Student: Which surface of this archaeal thioredoxin does the minibinder cover?

The target sequence is MEEDKELEKIRKKKLRKMMKKTTQNPEKEATAPSKPIEINDASFKETIQNNSLVVVDCWAPWCAPCRMVAPIIEELARDYAGRILFGKLNVDQNRKVATQYQLMSIPTLLIFKNGKLVDRIVGALPKERLEKKITPHLE

The starting binder is MENAYRLEYKGKIYLIVEDENDFGEEWYYVREIPPDEKDEFDAEKYGWVALKIDRETVFEKVKEFIDQ

Predicted structure:
């Protein structure tokens, strides 16, 4: 350790079971995101191509129904961590993607499977109904 | 100017509220209402979708959205 004044604390802790040192390999401890990730125009293509099932929540800060969906997306990201990647895309700040997918209605969930758009869900829906529309794509 | 419209379509009643976002763009918030509920905009009750559509075609575009 770097500081001598902490040395006595360290020696007292030697009587305890020591934690493993820094030999942890990030590969073994990498976990899929359990929260929605931020997606922008620059990261969009990479995100949908590098993940087998991606659900993109297209929203805007001023959109009240989008705010109703946000906590549901948080729950789904947690429930399906490792199986479904959830992302959030602000349509005001990411006009390229918004134009490409003609996002004229929000909230919209875009569902990508293996880099291809396979479904879109428009409007604020309860968690159960969103799950019924999303989970068939897990197969 | 905020405008609110009532649309009766396929046996259901919809409240359509025109509002401007923080960027000065007009959007239409669409919400189904039960027949016995008042046609009141409540700031704490939001529509289930916001549509970027032209005022001249608002009823046509809302019907298209409902039918999809």
């Amino acid at each position: 350790m770097e500081e001598d004044k902490e040395l006595e604390k360290i020696r007292k802790k030697k009587l305890r079971k020591m934690m493993k040192k820094t030999t942890q390999n990030p590969e073994k401890e990498a976990t899929a995101p359990s929260k929605p990730i931020e997606i922008n125009d620059a990261s969009f293509k990479e995100t949908i191509q590098n993940n087998s099932l991606v659900v993109v929540d297209c929203w805007a800060p001023w959109c009240a129904p989008c705010r109703m969906v946000a906590p549901i997306i948080e729950e789904l990201a947690r429930d399906y961590a490792g199986r479904i990647l959830f992302g959030k895309l602000n349509v005001d700040q990411n006009r390229k993607v918004a134009t490409q997918y003609q996002l004229m209605s929000i909230p919209t969930l875009l569902i990508f499977k293996n880099g291809k758009l396979v479904d879109r869900i428009v409007g604020a829906l309860p968690k159960e109904r969103l799950e019924k529309k999303i989970t068939p794509h897990l197969e | 100017m905020e405008n609110a419209y009532r649309l009766e379509y396929k046996g259901k009643i919809y409240l359509i509220v025109e509002d401007e976002n923080d960027f000065g763009e007009e959007w239409y918030y669409v919400r189904e209402i039960p027949p016995d509920e008042k046609d009141e905009f409540d700031a704490e009750k939001y529509g289930w979708v916001a549509l970027k559509i032209d005022r001249e075609t608002v009823f046509e575009k809302v019907k298209e959205f409902i039918d999809q």

Tutor: The site is a largely nonpolar patch around target Trp62, Pro65 and Met68, taking in the stretches from Leu103 to Ile106 and Val122 to Pro126, with Asp92 and Arg95 nearby. All structures and changes in binding here are predictions, not measurements.

Student: The starting binder has no reliable placement, so its contacts are unknown. Does Y46M, in a loop, bind more tightly than this parent sequence?

Tutor: No, less tightly, by prediction. The placement stays uncertain, so contacts cannot explain it.

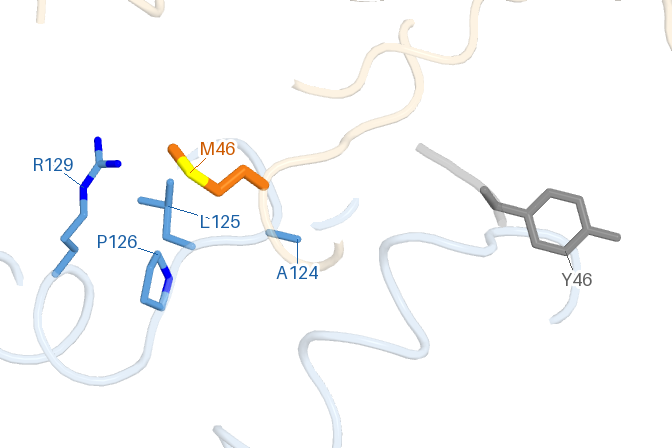
Y46M near target Ala124, Leu125, Pro126 and Arg129, with the old binder laid onto the new pose, the old side chain gray, the new one orange and target residues blue. In every panel, a dashed line is a polar contact in that particular model; a bond that most other predictions lack is treated as absent in the text.

Student: Would A50P, in the fourth strand, make the binder better?

Tutor: Probably not; it looks worse, and still has no settled position. Proline lacks a backbone NH, which may disrupt strand pairing.

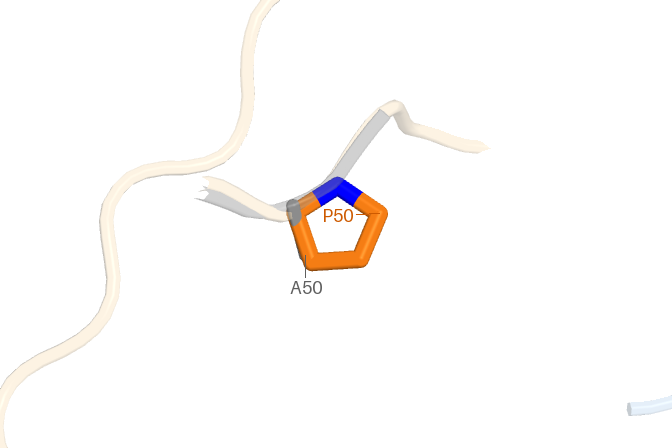
A50P, with the old binder laid onto the new pose and no target residue close enough to draw.

Student: What is the expected effect of V49E, in the same strand?

Tutor: It is expected to diminish binding. There are no trustworthy contacts, but glutamate generally suits a strand less well than valine.

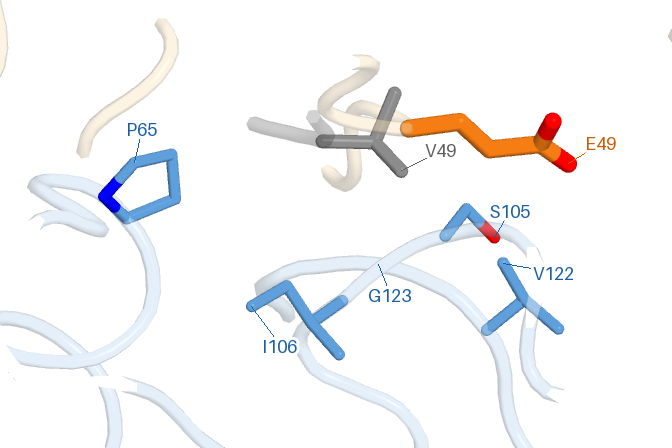
V49E near target Pro65, Ser105, Ile106, Val122 and Gly123.

Student: F23V+W27N+G47D changes two loop positions and a third-strand tryptophan. Does this candidate bind more tightly?

Tutor: No, less tightly in the model, again with uncertain placement. Losing two aromatic rings may matter, but no mutation can be singled out.

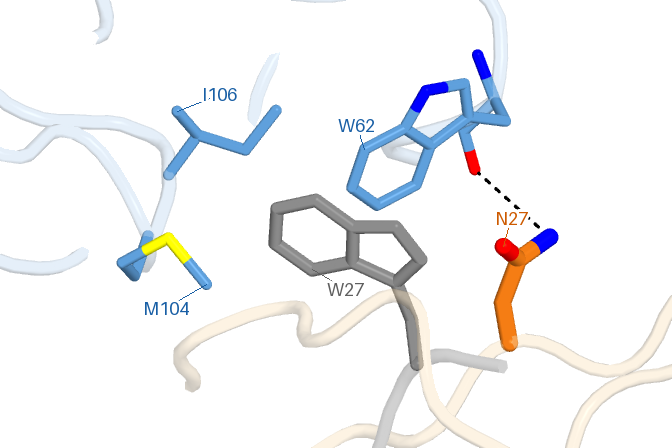
W27N near target Trp62, Met104 and Ile106.

Student: Would G47W+K52V, in a loop and the fourth strand, help?

Tutor: Probably not; it looks worse. With no dependable pose the cause is unclear, and the starting sequence remains the parent.

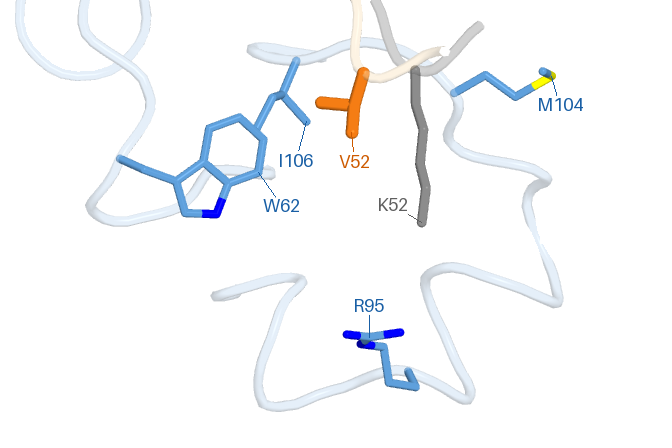
K52V near target Trp62, Arg95, Met104 and Ile106.

Student: What should I expect from I13T+D22E, in the second strand and a loop?

Tutor: It is expected to enhance binding, and becomes the parent sequence. A definite pose emerges, although Thr13 makes no lasting target contact and Glu22 lies near the similarly charged target Asp92. Those contacts do not explain the gain.

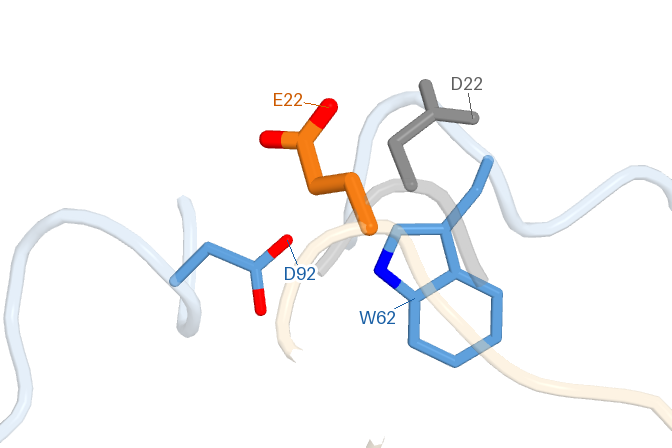
D22E near target Trp62 and Asp92.

Student: Binder Asn21 and Ala50 both rest against target Trp62, and Ala50 forms a backbone hydrogen bond with target Ile106. Does N21V+A50T bind more tightly?

Tutor: No, far less tightly by prediction, and the pose becomes unreliable. Branched side chains may crowd Trp62, though either mutation could be responsible.

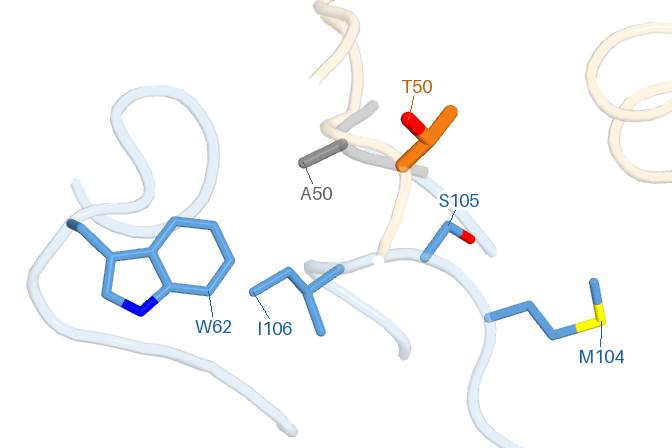
A50T near target Trp62, Met104, Ser105 and Ile106.

Student: Binder Glu25 forms a salt bridge with target Arg95, near Asp92. Binder Tyr46 lies against target Met68, Ile72, Ala124, Leu125 and Pro126, and binder Leu51 against Ser105. Would E25D+Y46D+L51S be an improvement?

Tutor: Probably not; it looks far worse, with no clear placement. Putting a charge on Tyr46's nonpolar patch is a plausible cause, but shortening the other two side chains may contribute.

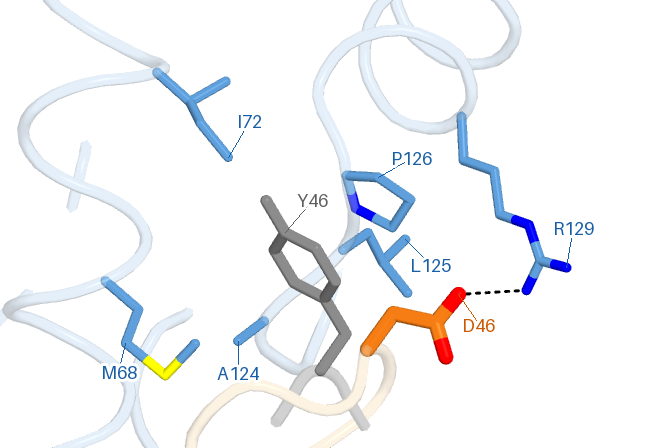
Y46D near target Met68, Ile72, Ala124, Leu125, Pro126 and Arg129.

Student: Binder Phe23 touches target Asp92, Tyr46 covers that patch, and Gly47 bonds backbone to backbone with target Ala124. What is the expected effect of F23N+Y46D+G47D?

Tutor: It is expected to diminish binding greatly, and the pose is again uncertain. Two adjacent carboxylates probably suit this greasy surface poorly, though neither is isolated.

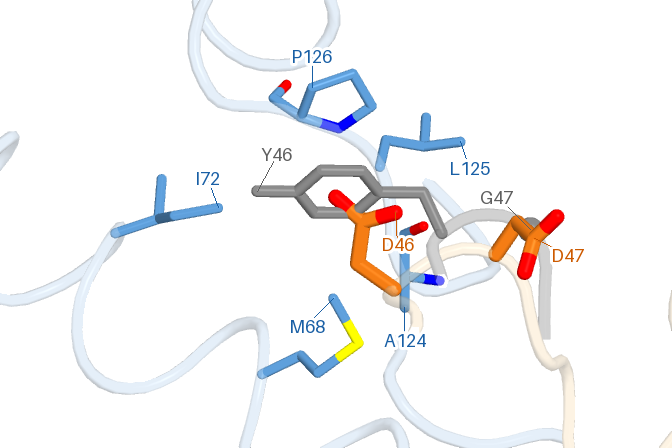
Y46D and G47D near target Met68, Ile72, Ala124, Leu125 and Pro126, with the variant laid onto the earlier design's pose.

Student: Binder Asp19, in a loop, has no persistent target contact. Does D19A bind more tightly?

Tutor: Yes, far more tightly in the prediction, so it becomes the parent sequence. Ala19 settles against target Trp62, and binder Tyr29 gains a hydrogen bond to the backbone of target Ala64. Removing the charge probably lets the loop approach the tryptophan ring without having to strip water from a carboxylate.

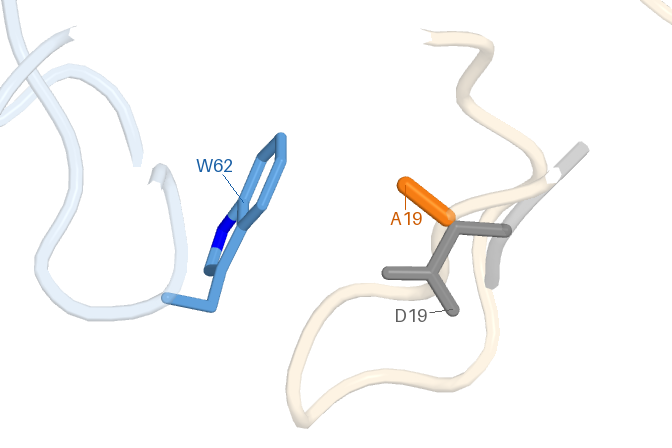
D19A beside target Trp62.

Student: Binder Ala43 grazes target Ala64 and Met68, while Tyr46 contacts Met68 and Ala124 through Pro126. Would A43V+Y46M make the binder better?

Tutor: Probably not; it looks worse. Val43 meets Ala64, which binder Phe41 leaves, and Met46 keeps the tyrosine's partners. A flexible chain may cover them less well than a flat ring, consistent with Y46M alone, although that earlier pose is uncertain.

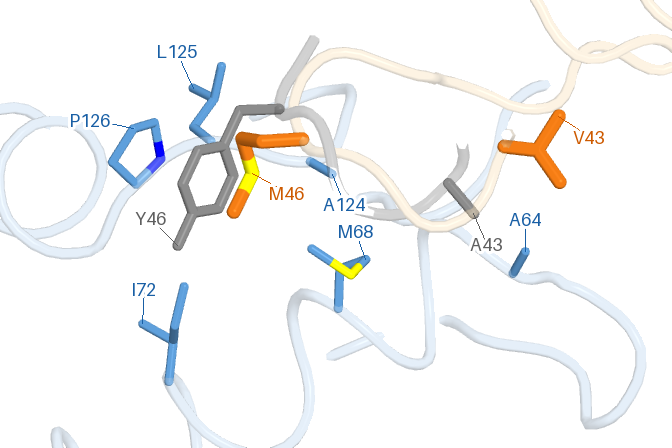
Y46M and A43V near target Ala64, Met68, Ile72, Ala124, Leu125 and Pro126.

Student: Binder Phe23 still touches target Asp92, Ala43 brushes Ala64 and Met68, and Leu51 sits against Ser105. What should F23S+A43V+L51Y do?

Tutor: It is expected to have essentially no effect, so the parent stays. Ser23's backbone hydrogen-bonds to target Arg95, Val43 meets Ala64, and Tyr51 stays on Ser105. Binder Phe65 reaches target Met104, and binder Glu25 moves away from Asp92. However, binder Phe41 leaves Ala64 and Val49 leaves Gly123, so gains and losses may cancel.

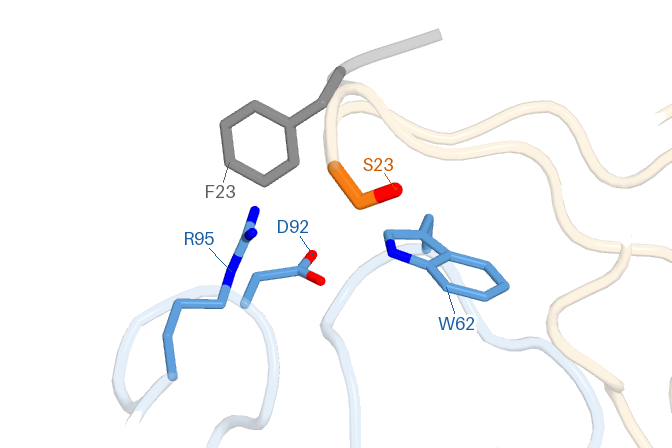
F23S near target Trp62, Asp92 and Arg95.

Student: From those same contacts, does F23S+A43V bind more tightly than the parent sequence?

Tutor: Yes, the model has it binding more tightly, and it is carried forward. Ser23 and Val43 make the contacts just described, Phe41 again leaves Ala64, and binder Glu44 gains a salt bridge with target Arg67. Like-charge pairings of binder Glu25 with Asp92 and binder Lys52 with Arg95 disappear, which may help. The two mutations share the credit, but the comparison suggests L51Y cancels their benefit, perhaps by displacing the strand.

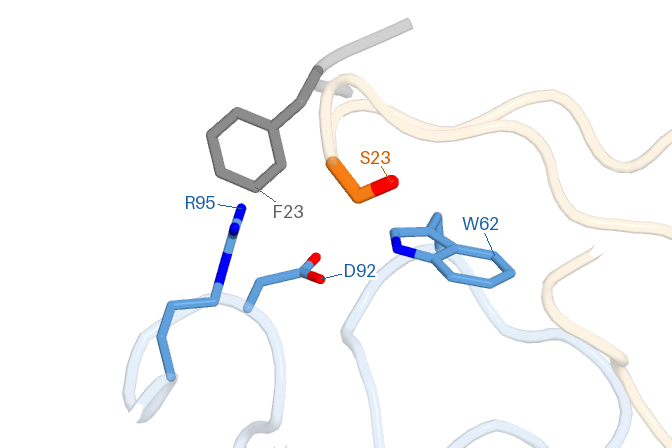
F23S beside target Trp62, Asp92 and Arg95.

Student: Binder Glu20 only skims target Trp62, and Tyr46 covers its nonpolar patch, including Ile72. Would E20M+Y46W be better?

Tutor: Probably not; it looks far worse. Both new residues keep the old partners, while Ser23 loses its bond to target Arg95. Tryptophan may be too bulky, or methionine may shift its loop, but the contacts hardly explain so large a drop.

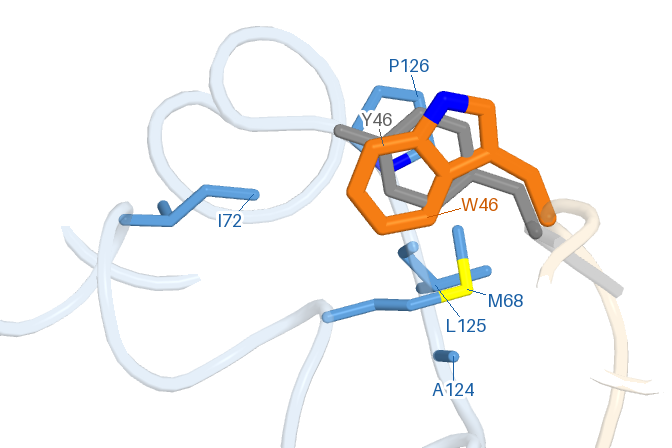
Y46W near target Met68, Ile72, Ala124, Leu125 and Pro126.

Student: Binder Glu22 lightly touches target Trp62. Binder Val43 and Glu44 contact target Ala64, and Glu44 pairs with Arg67. What is the expected effect of E22D+V43M+E44R?

Tutor: It is expected to enhance binding, and becomes the parent sequence. Met43 stays on Ala64, and Arg44 lies against target Met68. The longer side chains may cover that helix better. Still, the salt bridge is gone, the restored Asp22 sits near the negative Asp92, and Tyr46 loses Ile72, so the explanation is tentative.

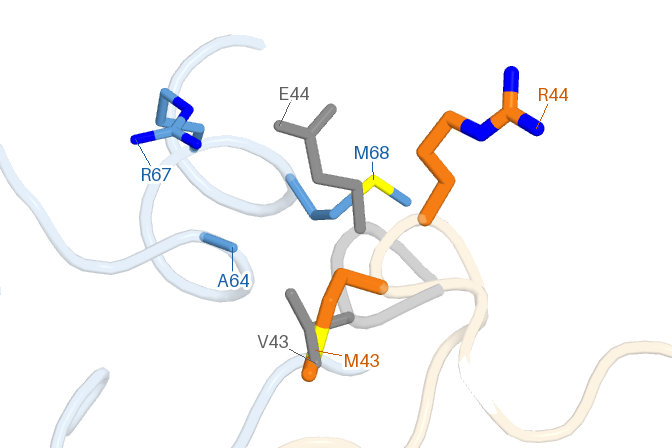
E44R and V43M near target Ala64, Arg67 and Met68.

Student: Binder Lys52 leans on target Met104, and their backbones are hydrogen-bonded. Does K52V bind more tightly?

Tutor: No, it is predicted to bind far less tightly, with no dependable pose. Valine could in principle make the same backbone bond, so the likelier loss is lysine's long hydrocarbon stem against Met104. That also fits the earlier result for G47W+K52V.

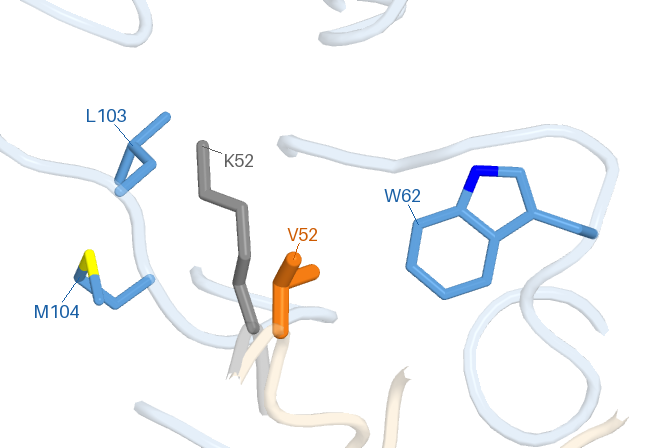
K52V near target Trp62, Leu103 and Met104.

Student: Which design is best overall?

Tutor: The one carrying I13T+D19A+F23S+A43M+E44R relative to the start. It is predicted to bind far better than the starting binder, with a confidently modelled interface.

Its sequence is MENAYRLEYKGKTYLIVEAENDSGEEWYYVREIPPDEKDEFDMRKYGWVALKIDRETVFEKVKEFIDQ

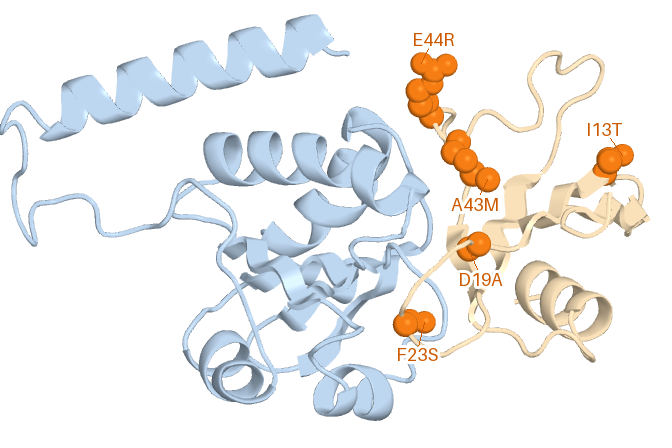
The final complex, with the target pale blue, the binder pale orange and side chains that differ from the start as orange spheres.

Student: What does this target want from a binder?

Tutor: The predictions favor backbone pairing surrounded by nonpolar contact. Binder Gly47 and Trp48 hydrogen-bond to the backbone of target Ala124, Ala50 to Ile106, and Lys52 to Met104. Along that stretch they favor glycine at 47, valine at 49, alanine at 50, leucine over tyrosine at 51, and a long side chain at 52.

Target Trp62 is enclosed by binder Ala19, Asn21, Trp27, Tyr29 and Ala50, and a small, uncharged residue at 19 is the clearest single gain. Binder Tyr46 covers target Met68 and Ala124 through Pro126, and every candidate replacing it looks worse. Ser23 near target Arg95, and long side chains at 43 and 44 along the Ala64 to Met68 helix, are favored only as parts of combinations.

The predictions argue against acidic residues at 19, 46, 47 and 49, proline or threonine at 50, and valine at 52, though several of these warnings rest on combined mutations or uncertain poses.